Mutating a nanobody against a bacterial glyoxalase family protein

The surface this nanobody covers on its target, a bacterial glyoxalase family protein, is a largely hydrophobic patch of beta strands bordered by a loop carrying acidic residues. All structures and outcomes here come from computer prediction, not from measurement.

Target sequence: MLKKLWCNMMVADVNKAIEFYADVLGFQHVMSVPMGAEEVLFQHDRNKVLVYALIKNGDIELMLQEQKSLRENIPAFADSADISSSAVLYFEVDDLETLAARLKTQCEVVRDLHDTFYGMKEFYVKDLNGYVLGFAQPAAR

Starting nanobody: DVQLQASGGGSVQAGGSLRLSCVASQNISDFYLLGWYRQVPGSQRERVALIIFFLTGYAGSVEGRFTISRDNAKNSIYLQMNNLKPEDSAVYYCRAGNENAYWGQGTQVTVSS

In silico complex, binder last:
Amino acid sequence: MLKKLWCNMMVADVNKAIEFYADVLGFQHVMSVPMGAEEVLFQHDRNKVLVYALIKNGDIELMLQEQKSLRENIPAFADSADISSSAVLYFEVDDLETLAARLKTQCEVVRDLHDTFYGMKEFYVKDLNGYVLGFAQPAAR
Amino acid sequence: DVQLQASGGGSVQAGGSLRLSCVASQNISDFYLLGWYRQVPGSQRERVALIIFFLTGYAGSVEGRFTISRDNAKNSIYLQMNNLKPEDSAVYYCRAGNENAYWGQGTQVTVSS
Repeated sequence: MLKKLWCNMMVADVNKAIEFYADVLGFQHVMSVPMGAEEVLFQHDRNKVLVYALIKNGDIELMLQEQKSLRENIPAFADSADISSSAVLYFEVDDLETLAARLKTQCEVVRDLHDTFYGMKEFYVKDLNGYVLGFAQPAAR
Repeated sequence: DVQLQASGGGSVQAGGSLRLSCVASQNISDFYLLGWYRQVPGSQRERVALIIFFLTGYAGSVEGRFTISRDNAKNSIYLQMNNLKPEDSAVYYCRAGNENAYWGQGTQVTVSS
């Protein structure tokens, strides 16, 4: 029985990832952990080297983990040279056109705003580590 | 309101072992942070060991000798303390929580030389 899903994203720099998701998608810092797991920070302190963070936007939570730490935790990642994924983070959003206009100035666009045959308007970008983020809204009739 | 009940302290000779237990009044899987701290009279509480999700961290002075663990089914946090030294003597407090911290009442550990 599944209770909750957290996507744990491998990132090169946890501080930069927190700032990217805050500035670009309005995520809020929930907590972070400095190197050595000496404490939990409930306010973002960019002067600390972070190993982990939890961020949220509404009910959507993402986990960010520094790449050396995650490779040590998960043996399957130990030999991976690059941060990469064949999965897309796909968000249903309000007012996609406003969001897309803003994101075009901040992110590498992977696929520009378009309508799909299944009734969605979509827009895709890459984040700072190359993860593909998709955004969708039901197409207007 | 979360209540934490610490136990397992006592007196032991240097080189000995003790296992501390802390039982929570609610489900500990709800908390980002679980941990053990210690305090010598006249000093501030210091971190001994933390579990933060899947991460663990230890004070340098206890690394390799102490092991923190949890049992969600028993709502319990443990500290296995091996190769104890006189400088480990303190009141040990368990901690749980997210932004708000909840503390146990403490359990005394005394290590004789």

Residues are numbered sequentially along each chain, without an antibody numbering scheme. The binder's CDR2 covers the target's strands around Val33 and Tyr52, while CDR1, CDR3 and framework Arg47 also make contact. Each mutant is built from the best design so far and compared with it.

The first mutant puts histidine in place of the binder's Tyr32, asparagine in place of Leu50, tyrosine in place of Phe54 and proline in place of Glu99. Grafting these onto the starting design loosens its predicted grip. The original residues touch the target's Met31, Glu38, Tyr52 and Phe42, respectively, among others. The mutant cannot be placed reliably, and no single mutation can be blamed.

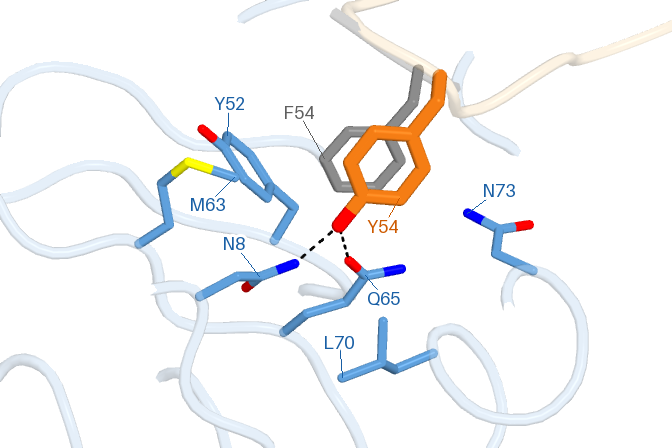
Tyrosine in place of binder Phe54 near target Tyr52, Met63 and Gln65, with the old side chain gray, the new one orange and target residues blue. Each close-up shows one of several predicted models, with close polar atoms joined by dashes; the text goes by what most predictions agree on, which may be fewer bonds.

Following a mutation to alanine in place of the binder's Leu55, in CDR2, the complex is predicted to be less stable. Leucine rests against the target's Val33 and Tyr52. The mutant's position is uncertain, but a methyl group is probably too short to fill that hydrophobic space. Leu55 stays.

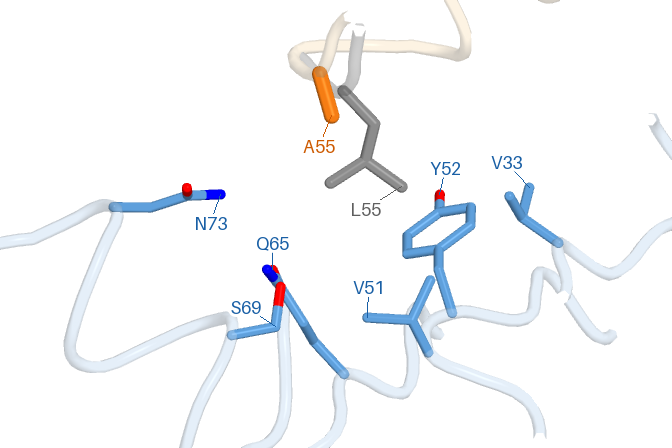
Alanine in place of binder Leu55, laid onto the earlier design's pose, near target Val33 and Tyr52.

With isoleucine in place of the binder's Phe54, also in CDR2, the interface is expected to bind better. Isoleucine keeps the contacts with the target's Tyr52 and Met63 and gives up Gln65, while the binder's Asn98 now reaches target Phe42. A smaller side chain may let the nanobody settle more comfortably. This becomes the best design so far.

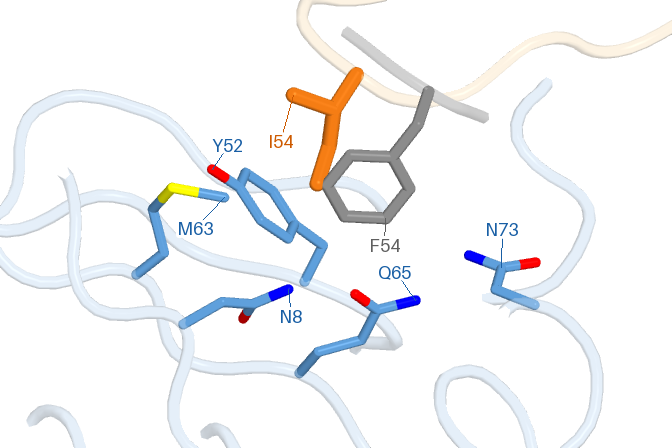
Isoleucine in place of binder Phe54, near target Tyr52, Met63 and Gln65.

Grafting on leucine in place of the binder's Ile52, valine in place of Phe53, phenylalanine in place of Asn98 and leucine in place of Glu99 greatly loosens the predicted grip. Beforehand, Ile52 meets the target's Val33 and the loop around Val40, Phe53 meets target Trp6, Tyr52, Leu54 and Met63, and both CDR3 residues meet target Phe42. No dependable pose emerges, so the cause is unresolved, but hydrophobic replacements alone evidently do not ensure a fit.

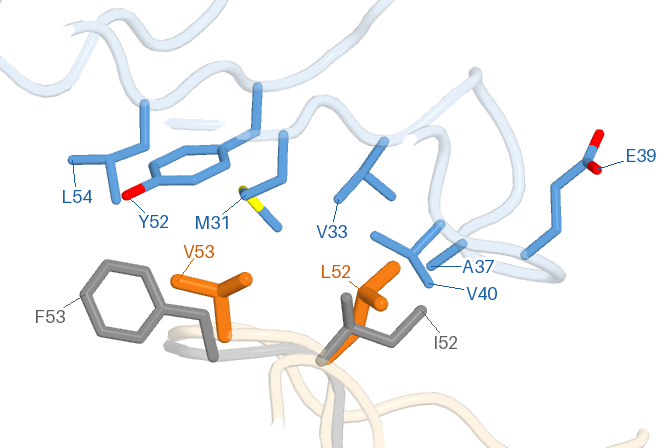
Leucine in place of binder Ile52 and valine in place of Phe53, laid onto the earlier design's pose, near target Met31, Val33, Val40 and Tyr52.

With arginine in place of the binder's Tyr32, in CDR1, the modelled complex is less stable. Tyrosine lies across the target's Val30, Met31, Phe42 and Leu54. Arginine trades these for a salt bridge with target Glu61, and the binder's Asn98 loses Phe42. The charge pair seems a poor exchange for an aromatic ring covering a hydrophobic patch, and Tyr32 is kept.

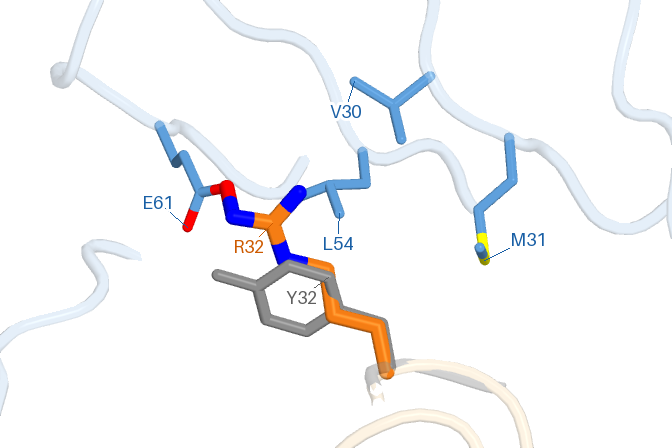
Arginine in place of binder Tyr32, with the old binder laid onto the new pose, near target Val30, Met31, Leu54 and Glu61.

For the mutant with methionine in place of the binder's Phe53, serine in place of Gly57, arginine in place of Glu99 and serine in place of Ala101, computed binding improves. Met53 touches the target's Met31 and Tyr52, letting go of Trp6, Leu54 and Met63. Ser57 hydrogen bonds to the backbone of target Ala37, which glycine only grazes, and Arg99 adds a hydrogen bond to the backbone of target Phe42. Position 101 has no lasting contact either way, and binder Ile52 loses target Glu39. The credit cannot be divided here, and all four mutations are carried forward.

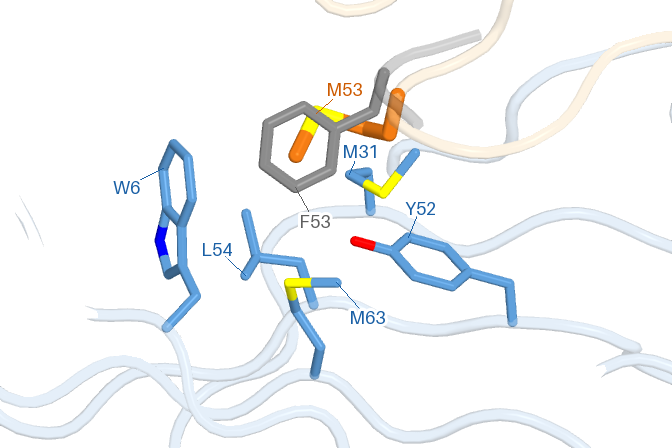
Methionine in place of binder Phe53, near target Trp6, Met31, Tyr52, Leu54 and Met63.

Grafting leucine in place of the binder's Ile54 leaves the predicted grip about the same. Isoleucine nestles against the target's Tyr52 and Met63, whereas leucine only brushes Asn8, Met63 and Asn73. Close packing here appears dispensable, though with nothing gained, Ile54 remains.

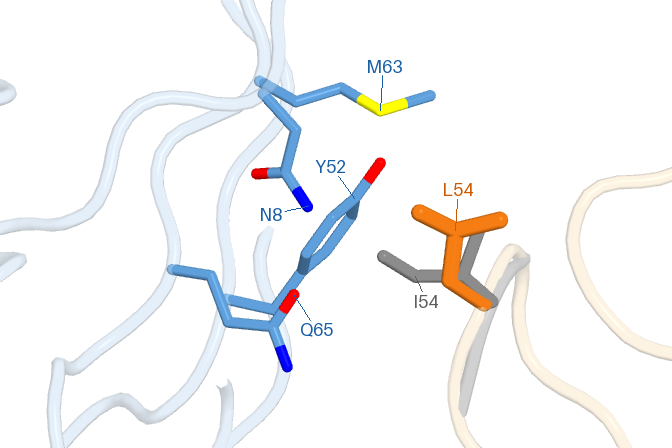
Leucine in place of binder Ile54, near target Asn8, Tyr52 and Met63.

Following a return to glutamate in place of the binder's Arg99, in CDR3, the complex is predicted to be about as stable. The backbone hydrogen bond to target Phe42 disappears, but contact with that residue persists. Since reversing the charge matters so little, arginine probably does not explain the earlier group's gain by itself. The best design so far keeps Arg99.

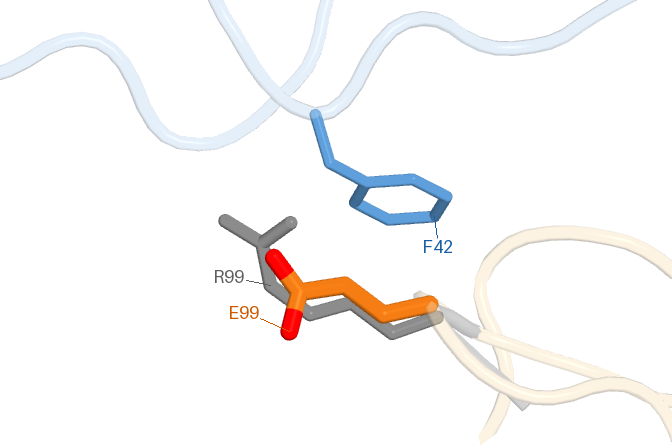
Glutamate in place of binder Arg99, beside target Phe42.

For the mutant with asparagine in place of the binder's Ile54, expected binding is essentially unchanged. The amide swaps contact with the target's Tyr52 and Met63 for a hydrogen bond to Gln65. Meanwhile, binder Ile52 and Leu55 pick up target Glu39 and Ala37, respectively. These gains may offset the lost packing at a site with both polar and nonpolar neighbors. Ile54 is retained.

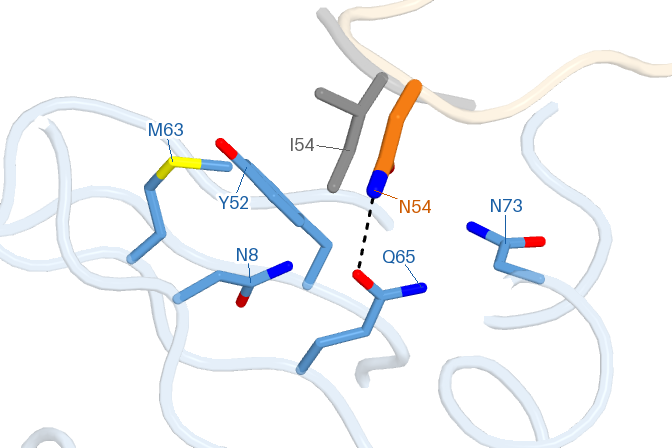
Asparagine in place of binder Ile54, near target Tyr52, Met63 and Gln65.

Grafting proline in place of the binder's Ile54 weakens the modelled grip. Proline still touches the target's Tyr52 and Met63, but its neighbors suffer: binder Met53 loses target Met31 and Tyr52, and binder Leu55 loses Tyr52 too. Proline's ring restricts the backbone and probably bends CDR2 out of shape, so the mutant is dropped.

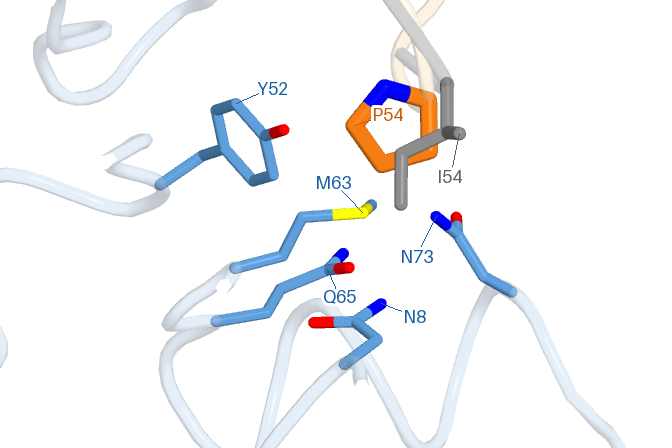
Proline in place of binder Ile54, near target Tyr52 and Met63.

With aspartate in place of the binder's Asn98, in CDR3, predicted stability hardly moves. Contact with target Phe42 becomes faint, and binder Tyr32 slips off target Leu54. Neither contact seems essential, and Asn98 stays.

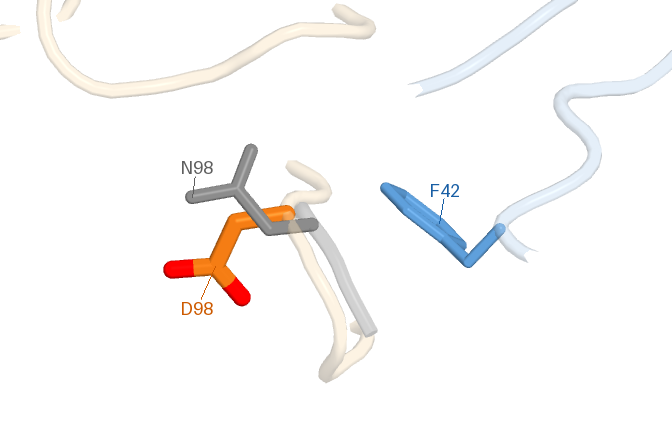
Aspartate in place of binder Asn98, beside target Phe42.

For the mutant with asparagine in place of the binder's Leu50, in CDR2, the interface is computed to bind much as before. Leucine leans on target Glu38, whereas asparagine hydrogen bonds to its backbone, and binder Ile52 regains target Glu39. Either chemistry seems acceptable beside this acidic loop. Leu50 is kept.

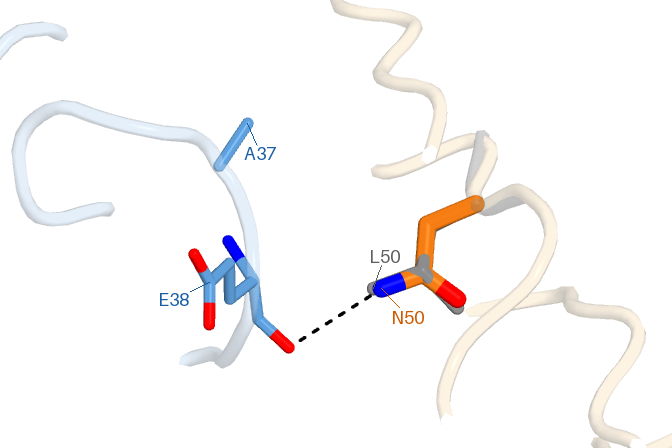
Asparagine in place of binder Leu50, near target Ala37 and Glu38.

Grafting leucine in place of the binder's Gly97, in CDR3, tightens the predicted grip. Glycine has no side chain and makes no sustained contact, while leucine reaches the target's Val40 and Phe42. Covering these hydrophobic residues probably outweighs binder Tyr32 losing target Leu54. This mutant becomes the best design so far.

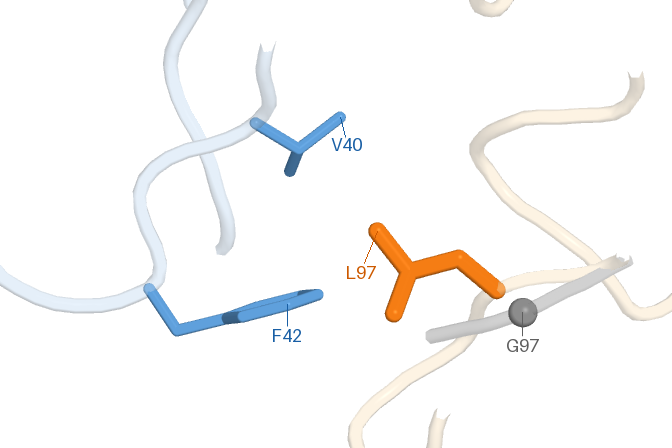
Leucine in place of binder Gly97, near target Val40 and Phe42.

Following mutations to aspartate in place of the binder's Ser29, glycine in place of Leu97, glutamate in place of Arg99 and aspartate in place of Asn100, the modelled complex is less stable. Positions 29 and 100 make no regular contact before or after, Glu99 still meets target Phe42, and binder Asn98 gains contact with it. Gly97, however, gives up target Val40 and Phe42. Given the earlier single mutants at 97 and 99, losing leucine is the likeliest cause, although the added negative charge could contribute. None of these mutations is kept.

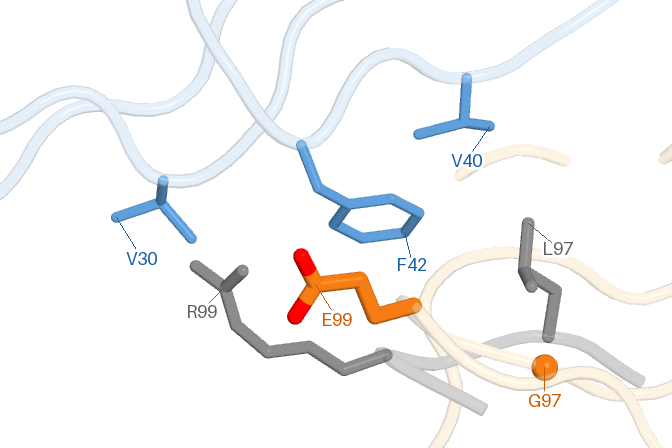
Glycine in place of binder Leu97 and glutamate in place of Arg99, near target Val40 and Phe42.

With glycine in place of the binder's Leu33, in CDR1, the interface is expected to bind worse. Leucine touches target Val40, and glycine leaves that contact empty, although binder Ile52 picks up target Glu39. Lost hydrophobic cover is a plausible cause, as is glycine's extra flexibility. Leu33 stays.

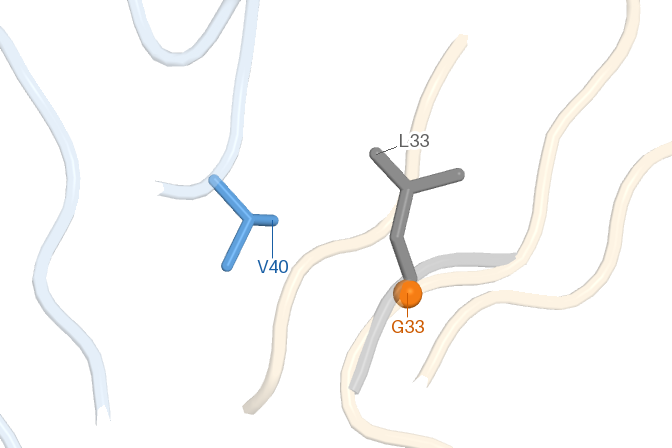
Glycine in place of binder Leu33, beside target Val40.

The best design overall carries Met53, Ile54, Ser57, Leu97, Arg99 and Ser101. It is predicted to bind far better than the starting nanobody, with a confidently modelled interface.

Final nanobody: DVQLQASGGGSVQAGGSLRLSCVASQNISDFYLLGWYRQVPGSQRERVALIIMILTSYAGSVEGRFTISRDNAKNSIYLQMNNLKPEDSAVYYCRALNRNSYWGQGTQVTVSS

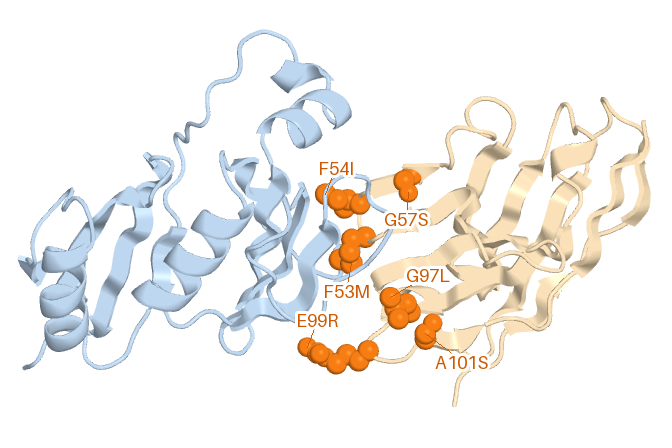
The final complex, with the target pale blue, the binder pale orange and side chains that differ from the start as orange spheres.

The predictions favor a binder that covers this target's hydrophobic residues with well-fitted side chains. That means an aromatic Tyr32 over the target's Val30, Met31 and Phe42, leucines at binder positions 33 and 97 against target Val40, and binder Leu55 against target Val33 and Tyr52. The binder's Ile52 and Met53 extend this cover, while its Ser57 bonds to the backbone of target Ala37 and its Arg47 forms a salt bridge with target Glu38, though none of these four is tested alone.

Binder position 54 favors a medium-sized side chain, with isoleucine ahead of phenylalanine, and leucine or asparagine doing about as well as isoleucine. Positions 50, 98 and 99 tolerate the polar or charged alternatives tried singly. The predictions argue against stripping back the leucines at 33, 55 and 97, putting proline at 54, or trading the ring of Tyr32 for a salt bridge.